Starting binder, a minibinder of 80 residues: SPDDDLPLRPRNLSLEEFVRRMETAMRRLGYSEEQIEAALERIRRSPGDPGRARLVLRPNPDGDGVEILFPPFEDYLDDD
Target, a bacterial PPC domain-containing protein, of which this may be one domain: MIRSIETFCREASVQMATFSLIGSVRSFTIGGYDQKQQVYVTFTEQEPREIIACTGNVSLKDGNPVVHAHIALSDDQGNTLGGHLFSDTIIFAGEIDLQELEGSPLGRAYDTKTGLMLWKQATNEGEKNGDKHHKSNRTETQTR

Backbone model:
């Protein structure tokens, strides 16, 4: 599932995008982040589920498009579970709507404070003492 | 002067740029010339929003891996 979207993005030269997906999976791995331990607690099941919702984004990591997505899955009884989507999830059928973005690209970088791979954000570079640009290089980080 | 960063926005492609880009992607993904021509003809006839891709993901016929389907989708569904 994730690798297929990344493959499309690589072959279509898509570096940044948002997407939504509905469909079904043959099997899945989802996770919740334990914020104290800074690890994912994962749940894997070899059971078909309906994809009620899957939303994600595509950004660059070391020059390669990577997918970050969260998913909601239901069983045949209407019970729902969800979390962070992991790459060993096997899609059965999916309908994806992907919107490519343009502008200054966002990348992924390890954030030591959270332990997560987050979008790179421009920071104010300088409280300056007058020998730099009055305006720091800053991304449009909080617009979305 | 221009700002240091460009804001993120939906990509705005001309129809011809979108067609070339989809053709290139489909060739790299190993689609036949007939499949490529059918997809590009559909795009030219009803282009929608050129920066927006709608795709179907499903298992490969041999059961190994995942195939990516490009419009028109009905060419993939009516054989079974």
């Amino acid at each position: 599932m994730i690798r297929s979207i990344e493959t499309f993005c690589r072959e279509a030269s898509v570096q940044m995008a948002t997407f939504s997906l509905i469909g079904s999976v043959r099997s899945f791995t989802i996770g919740g982040y334990d914020q104290k331990q800074q690890v994912y607690v994962t749940f894997t099941e070899q059971e078909p589920r309906e994809i009620i919702a899957c939303t994600g984004n595509v950004s660059l990591k070391d020059g390669n498009p990577v997918v970050h997505a969260h998913i909601a899955l239901s069983d045949d009884q209407g019970n729902t579970l969800g979390g962070h989507l992991f790459s060993d999830t096997i899609i059965f059928a999916g309908e994806i709507d992907l919107q490519e973005l343009e502008g200054s690209p966002l990348g992924r970088a390890y954030d030591t404070k959270t332990g997560l791979m987050l979008w790179k954000q421009a920071t104010n570079e300088g409280e300056k003492n007058g020998d730099k640009h009055h305006k720091s290089n800053r991304t449009e980080t909080q617009t979305r | 002067s221009p700002d240091d960063d460009l804001p993120l926005r939906p990509r705005n492609l001309s129809l011809e740029e979108f067609v070339r880009r989809m053709e290139t992607a489909m060739r790299r993904l190993g689609y036949s010339e007939e499949q490529i021509e059918a997809a590009l003809e559909r795009i030219r006839r009803s282009p929608g929003d050129p920066g927006r891709a709608r795709l179907v993901l499903r298992p490969n016929p041999d059961g190994d891996g995942v195939e990516i389907l490009f419009p028109p989708f009905e060419d993939y569904l009516d054989d079974d």

The site on the target combines greasy and acidic features. A helix offers Ser4, Phe8, Glu11 and Ala12. Beside it, a strand runs from Ile91 to Glu100, with Ile96, Asp97 and Gln99 along the way. Loops add Met16, Leu101, Glu102, Gly103, Ser104 and Leu106.

The starting binder meets this surface with three parts. Its first loop carries Leu8, Arg9, Pro10 and Arg11 along the target's loops and strand end. Its first helix brings Arg21, Ala25 and Arg28 to the target's helix. Its first strand, from Arg52 to Pro59, pairs with the target's strand, while Ile68 and Phe70 reach the target's Phe8 from nearby.

Every structure and every binding effect described here comes from computation, not from an experiment. Each candidate is compared with the working design, the best one so far.

## Candidate 1: Pro50 to Asn

What happens when Pro50, in the binder loop just before the first strand, becomes Asn?

Prediction: the change is expected to help, and Asn50 joins the working design. Neither residue has a steady contact with the target, so the interface does not explain the gain. An effect on the loop itself is possible, since Asn lacks proline's rigid ring, but that is an inference.

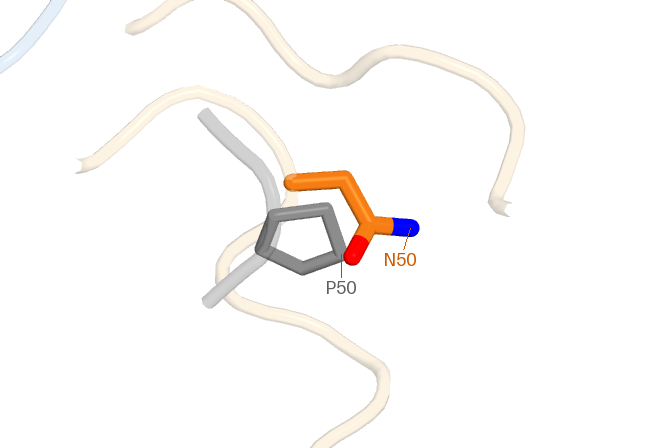
Pro50 to Asn in close-up, old side chain gray and new one orange, with no target residue near enough to be drawn. These views use one predicted model apiece and draw its polar contacts as dashes; a bond that most other predictions lack is treated as absent in the text.

## Candidate 2: Asn12 to Gln and Leu55 to Ala

Asn12 sits in the first loop, at the edge of the target's Glu102. Leu55 is in the middle of the first strand. How does the binder fare with Gln12 and Ala55 together?

Prediction: the pair is disfavored by the calculation, and the working design stays as it is. Gln12 touches Glu102 as lightly as Asn12 did. Leu55 lies against the target's Phe8 and Ile96; Ala55 loses both contacts and keeps only the backbone hydrogen bonding with Ile96. A likely reason is that Ala is too small to fill the greasy space, though the pair does not separate the two changes.

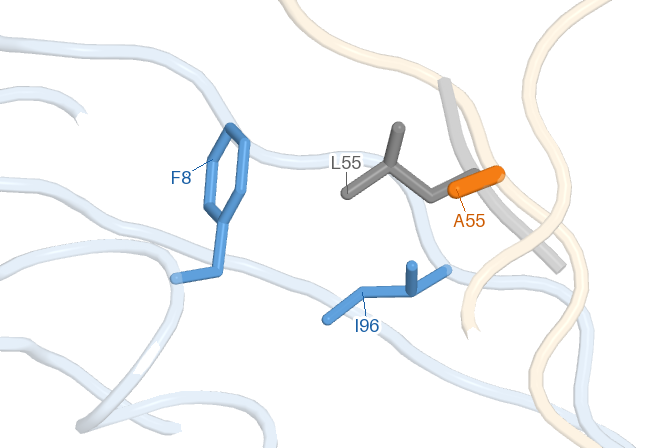
Leu55 to Ala, with the target's Phe8 and Ile96 in blue.

## Candidate 3: Leu8 to Phe and Leu55 to Ala

Leu8, in the first loop, nestles among the target's Met16, Gly103 and Leu106. Can a larger Phe here go together with Ala55?

Prediction: this combination is expected to hurt binding badly, so it is set aside. The model finds no reliable placement for the altered binder, which leaves no new contacts to interpret. The loss of Leu55's greasy bulk may contribute, but Phe8 cannot be judged from this pair.

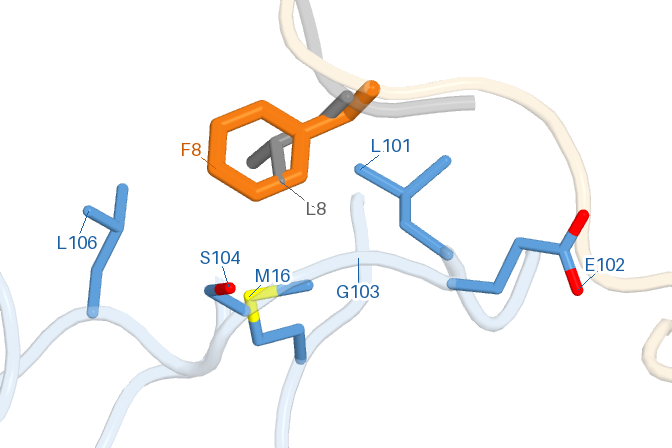
Leu8 to Phe, near the target's Met16, Leu101, Glu102, Gly103, Ser104 and Leu106.

## Candidate 4: Arg28 to Ser and Val66 to Thr

Arg28, on the first helix, faces the target's Glu11. Val66, on the second strand, rests against Ser4 and Ile91. What if both become small and polar, as Ser28 and Thr66?

Prediction: the pair is predicted to strengthen binding, and both changes enter the working design. Arg28 had a salt bridge with Glu11 and a hydrogen bond to its backbone; Ser28 keeps contact and forms a hydrogen bond to Glu11. Thr66 still touches Ile91 but leaves Ser4. The contacts become fewer, not richer, so they do not account for the improvement, and neither change can claim it alone.

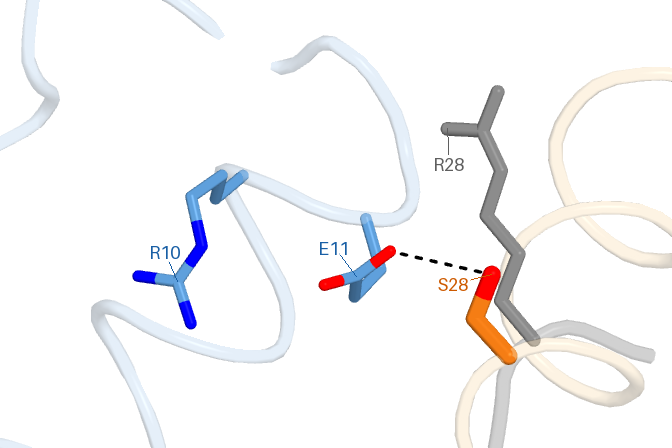
Arg28 to Ser, beside the target's Arg10 and Glu11.

## Candidate 5: Ile68 to Tyr

Ile68, on the second strand, reaches the target's Ser4 and Phe8. Would a ring with a hydroxyl do better in its place?

Prediction: this single change is predicted to weaken binding greatly, and Ile68 remains. Tyr68 loses the contact with Phe8 and only grazes Ser4. Leu6, elsewhere in the binder, also lets go of Gly103. Tyr is larger and more polar than Ile, and probably does not fit this greasy spot.

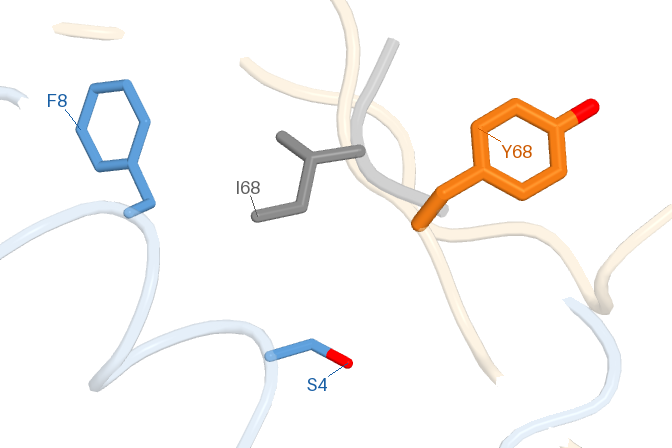
Ile68 to Tyr, with the target's Ser4 and Phe8.

## Candidate 6: Glu34 to Ala and Phe70 to Val

Glu34, on the second helix, has no steady contact with the target. Phe70, in the loop after the second strand, lies against the target's Phe8. What follows if they become Ala34 and Val70?

Prediction: a large loss is expected, and the working design is unchanged. Val70 no longer reaches Phe8. New contacts from Leu29 to Glu11 and from Leu57 to Ile96 do not make up for it. Val is smaller than Phe and has no aromatic ring, which may be why the contact disappears, but Glu34 changed too, so the blame is not fully assigned.

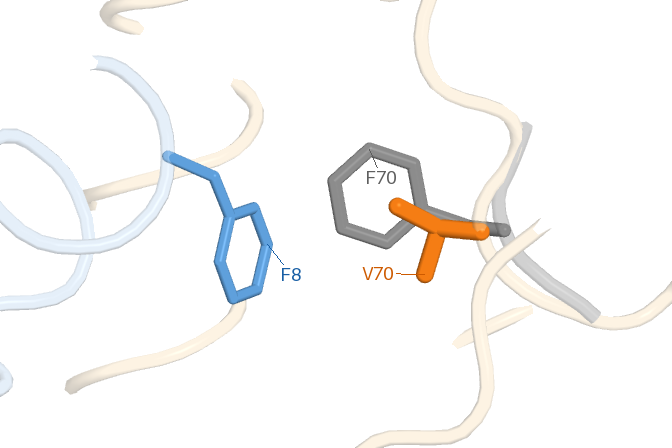
Phe70 to Val, facing the target's Phe8.

## Candidate 7: Leu13 to Val and Phe70 to Leu

Leu70 would keep more greasy bulk than Val. Is that enough, when Leu13, which lightly brushes the target's Glu100 from the first loop, also becomes Val?

Prediction: the calculation strongly disfavors the pair, and neither change is kept. No dependable placement of the binder emerges, so the fate of the Phe70 contact cannot be read. The result is consistent with a need for an aromatic ring at position 70, although Val13 may share the responsibility.

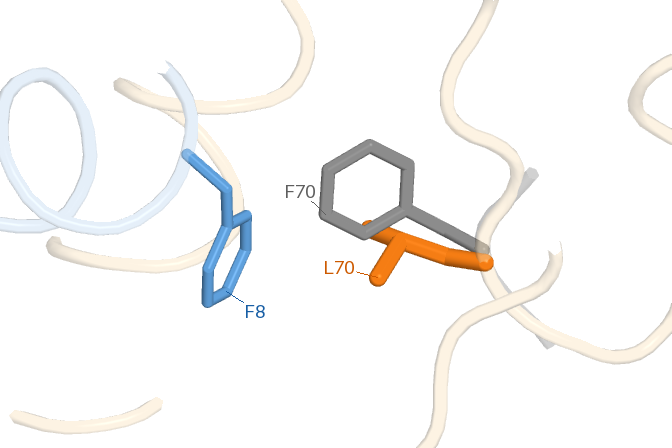
Phe70 to Leu, facing the target's Phe8.

## Candidate 8: Arg9 to Glu and Arg52 to Lys

Arg9 runs along the target's Glu102 in the first loop. Arg52, at the start of the first strand, forms a salt bridge with Asp97. What if the first charge is reversed and the second is kept on a different side chain?

Prediction: binding is expected to suffer severely, and both arginines stay. Glu9 keeps the backbone hydrogen bonding with Glu102 but loses the side chain's packing. Lys52 gives up the salt bridge with Asp97 and leans on Gln99 instead. Placing a negative charge near Glu102 is a plausible source of trouble, but the share due to Lys52 is unknown.

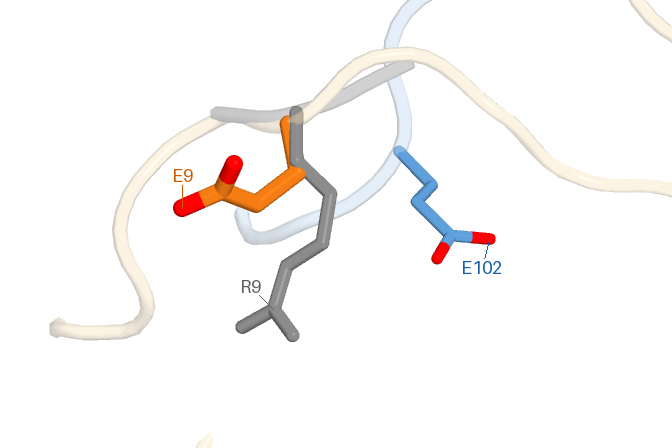
Arg9 to Glu, beside the target's Glu102.

## Candidate 9: Leu55 to Ala

Ala55 has so far appeared only with partners. What does it do alone?

Prediction: alone, it is predicted to weaken binding by a large margin, and Leu55 stays. Contact with Phe8 and Ile96 is lost, while the backbone hydrogen bonding with Ile96 survives. Ala53 and Ile68 also lose their hold on Phe8. The backbone pairing evidently does not compensate, and the missing greasy bulk is the likely reason.

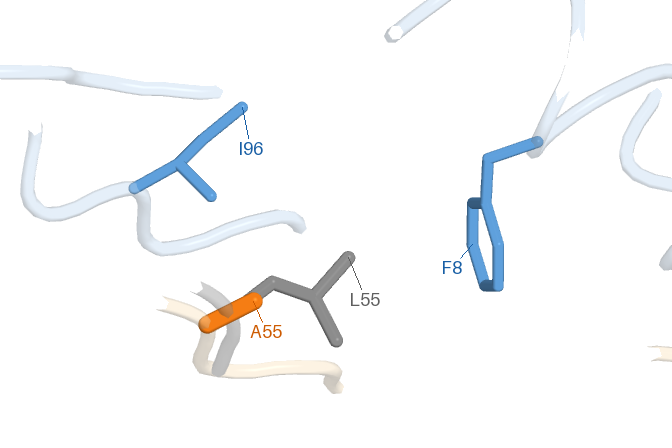
Leu55 to Ala on its own, with the target's Phe8 and Ile96.

## Candidate 10: Ala25 to Ser and Leu29 to Thr

Ala25 sits on the first helix against the target's Glu11 and Ala12, and Leu29, one turn further on, just reaches Thr7. Can this face of the helix become more polar?

Prediction: the two changes together are expected to hurt a great deal, and the helix keeps its residues. The model cannot settle on a placement, so there are no new contacts to compare. Added polarity where the helices meet may be unwelcome, but the pair does not show which position matters more.

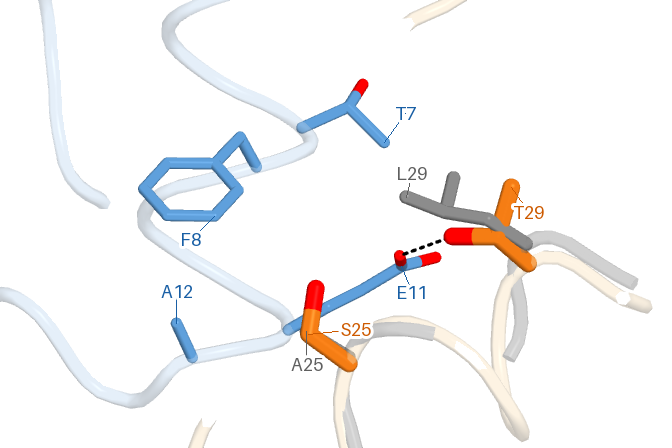
Ala25 to Ser and Leu29 to Thr, near the target's Thr7, Phe8, Glu11 and Ala12.

## Candidate 11: Leu8 to Tyr and Asp64 to Glu

Position 8 returns, this time with Leu55 intact. Leu8 now touches the target's Leu101, Gly103 and Leu106. Does Tyr8 suit the spot, alongside Glu64 in a loop far from any steady contact?

Prediction: the pair is favored by the calculation, and both changes are carried forward. Tyr8 packs against Met16, Leu101 and Leu106, and its side chain hydrogen-bonds to Gln121 and to the backbone of Ser104. In exchange, Asp4 and Leu6 lose backbone hydrogen bonds with Ser104. A ring that offers both greasy surface and a polar group plausibly suits this mixed pocket, though Glu64 cannot be excluded as a contributor.

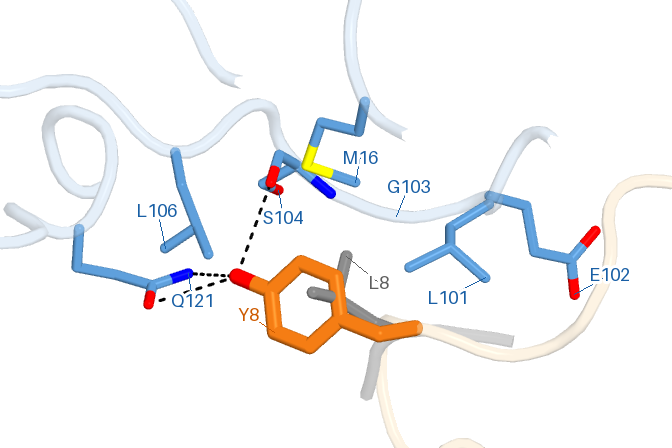
Leu8 to Tyr, among the target's Met16, Leu101, Glu102, Gly103, Ser104, Leu106 and Gln121.

## Candidate 12: Leu55 to Ala

With Tyr8 in place, the first loop holds the target differently. Does that make the binder more tolerant of Ala55?

Prediction: it does not; a large loss is expected again, and Leu55 is retained. The side chain's contacts with Phe8 and Ile96 vanish, and Ile68 leaves Phe8 as well. Arg52 gains Gln99 and Leu57 gains Ile96, yet these additions do not rescue the design. Lost greasy bulk remains the simplest inference.

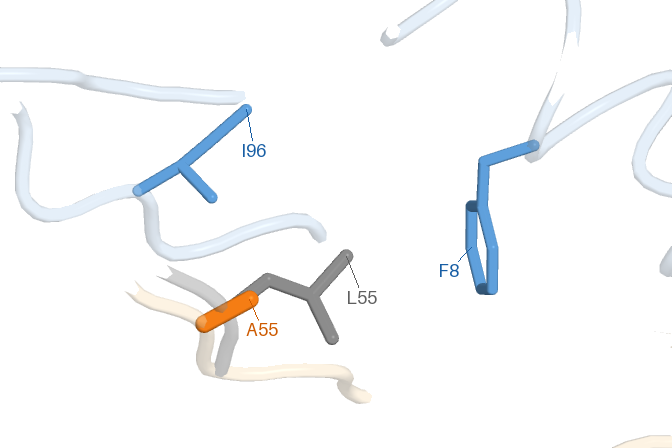
Leu55 to Ala in the Tyr8 background, with the target's Phe8 and Ile96.

## Candidate 13: Tyr8 to Phe and Tyr31 to His

Phe8 would keep the ring and drop the hydroxyl, along with its hydrogen bonds to Ser104 and Gln121. Tyr31, in the loop between the first two helices, touches nothing on the target. What do Phe8 and His31 do together?

Prediction: binding is predicted to improve, and the working design takes on both. Phe8 packs against Met16, Leu101, Gly103 and Leu106, adding Gly103 to Tyr8's set, while all of Tyr8's hydrogen bonds go. Greasy aromatic packing may count for more here than those bonds, but His31 came along, so the inference is tentative.

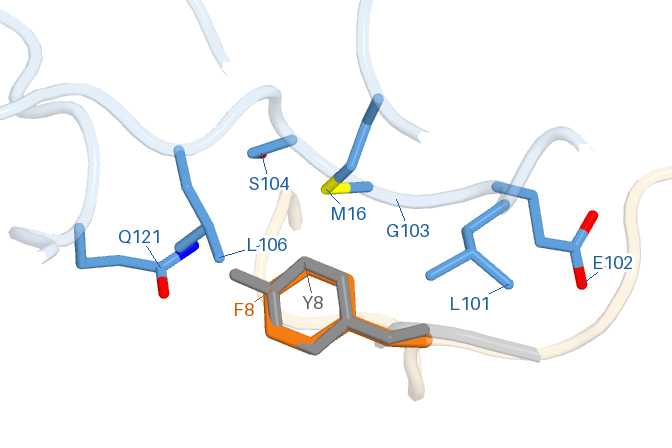
Tyr8 to Phe, among the target's Met16, Leu101, Glu102, Gly103, Ser104, Leu106 and Gln121.

## Candidate 14: Arg52 to His

Arg52 holds the target's Asp97 through a salt bridge. Could His52 serve as well?

Prediction: the change is expected to hurt, and Arg52 stays. His52 forms a hydrogen bond to Asp97 and packs against both Asp97 and Gln99, so it touches more of the target than Arg52 did. What it lacks is the salt bridge. His is usually mostly uncharged near neutral pH, and a weaker charge attraction is the probable cost.

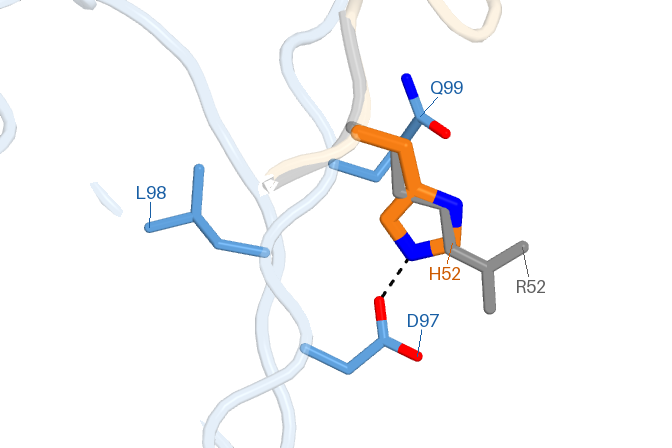
Arg52 to His, near the target's Asp97, Leu98 and Gln99.

## Candidate 15: Leu55 to Ala

Phe8 now fills the first loop's pocket. Is Leu55 still needed?

Prediction: apparently so, since Ala55 is strongly disfavored by the calculation and is not adopted. The contacts with Phe8 and Ile96 go once more, and Ile68 drops Ser4. Ala25 picks up the target's Phe8 and Leu57 picks up Ile96, without making good the deficit. The small side chain again looks like the problem.

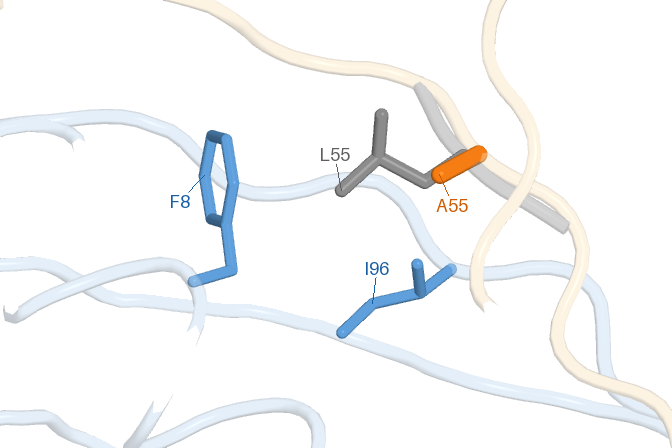
Leu55 to Ala in the Phe8 background, with the target's Phe8 and Ile96.

## Candidate 16: Ser28 to Arg and Leu55 to Ala

Arg28 would restore the salt bridge with the target's Glu11. Can it offset Ala55?

Prediction: the pair is predicted to weaken binding heavily, and Ser28 and Leu55 both remain. The salt bridge does return, but Ser28's hydrogen bond goes, and Ala55 loses Phe8 and Ile96 as before. Since Ala55 does comparable harm alone, its lost bulk is a sufficient explanation, and the pair says little about Arg28 itself.

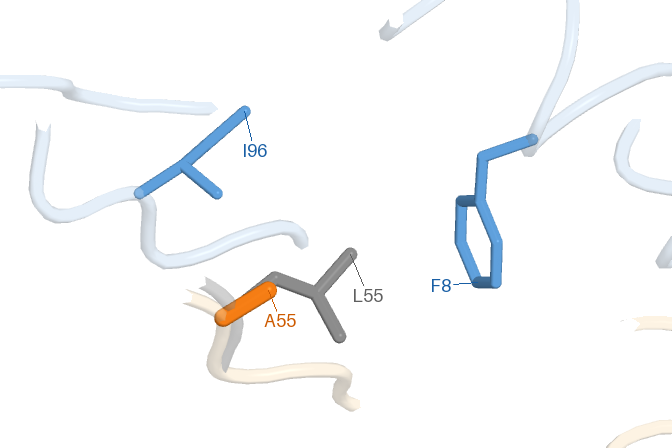
Leu55 to Ala, made together with Ser28 to Arg, with the target's Phe8 and Ile96.

## Candidate 17: Pro10 to Ile and Leu29 to Arg

Pro10, in the first loop, packs against the target's Gln99. Leu29 barely meets Thr7. What if they become a flexible greasy residue and a positively charged one?

Prediction: a large loss is expected, and the working design keeps Pro10 and Leu29. On paper the new contacts look good: Ile10 still packs against Gln99, and Arg29 gains a salt bridge with Glu11. Yet the binder's Phe8 loses Met16 and Leu106, and Ser28 loses its hydrogen bond to Glu11. Those losses may matter, but the contacts do not show which change causes them.

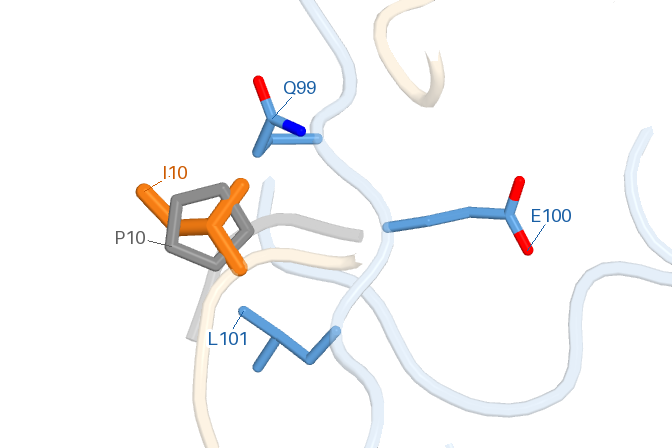
Pro10 to Ile, near the target's Gln99, Glu100 and Leu101.

## Candidate 18: Ala25 to Glu and Leu55 to Ile

Ile55 keeps the greasy character that Ala lacks. How does it fare when Ala25, which lies against the target's Glu11 and Ala12, becomes Glu?

Prediction: together they are expected to hurt severely, and neither is adopted. The model gives no trustworthy placement, so contacts offer no explanation. A negative charge brought close to Glu11 is a reasonable suspect, which leaves Ile55 without a fair test.

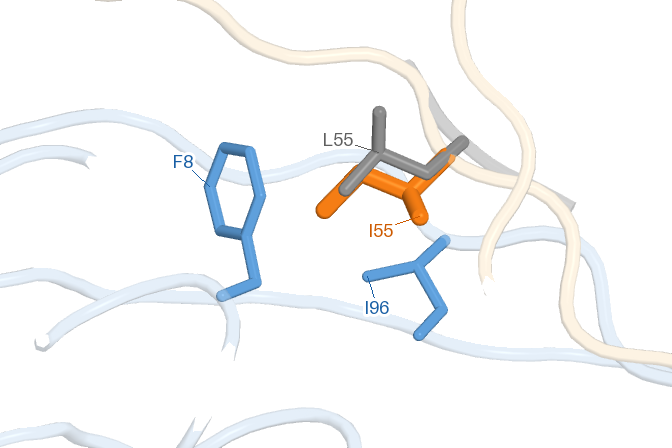
Leu55 to Ile, with the target's Phe8 and Ile96.

## The overall best

The best design is the one reached with Phe8 and His31. It also carries Ser28, Asn50, Glu64 and Thr66, and is predicted to bind far better than the starting binder.

Final binder: SPDDDLPFRPRNLSLEEFVRRMETAMRSLGHSEEQIEAALERIRRSPGDNGRARLVLRPNPDGEGTEILFPPFEDYLDDD

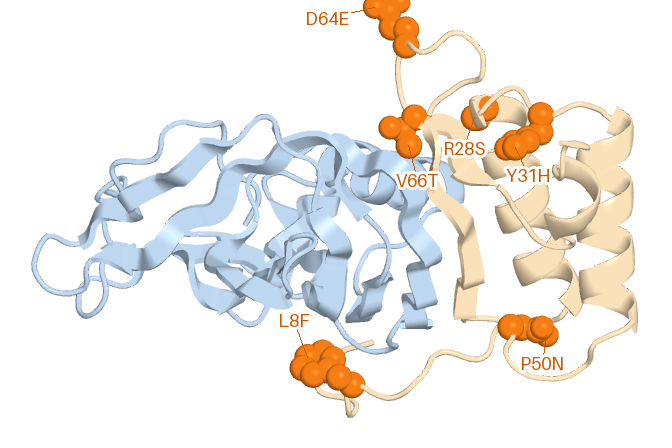
The whole final complex, target pale blue and binder pale orange, with the side chains that differ from the start shown as orange spheres.

## What this target wants from a binder

The predictions favor a greasy core around the target's Phe8 and Ile96. Leu55 is its clearest element: Ala fails there alone in three versions of the working design, even with its backbone hydrogen bonding intact. Ile68 also matters, and Tyr is a poor substitute. Phe70 looks important too, since designs with Val or Leu there do badly, though always with a second change.

The pocket formed by Met16, Leu101, Gly103 and Leu106 appears to favor an aromatic residue at position 8. Tyr and then Phe each arrive with an improvement, but each has a partner outside the interface, and Phe8 cannot rescue a binder that has Ala55.

Around the core, the acidic target residues favor positive charge. Arg52 opposite Asp97 is the best supported case, because His alone is worse. Arg9 beside Glu102 fits the same pattern, with the caution that its reversal to Glu was paired with Lys52. Arg11 and Arg21 both form salt bridges with Glu100 in the final model, but neither was varied.

Positive charge is not a universal remedy. Facing Glu11, small Ser28 belongs to an improved design, and Arg29 gains a salt bridge in a much weaker one. On the same helix, Ala25 is best left small and uncharged until Ser and Glu are tested there alone.

The things to avoid, then, are shrinking Leu55, putting Tyr at position 68, giving up the charge at Arg52, and counting new contacts as proof of a better binder.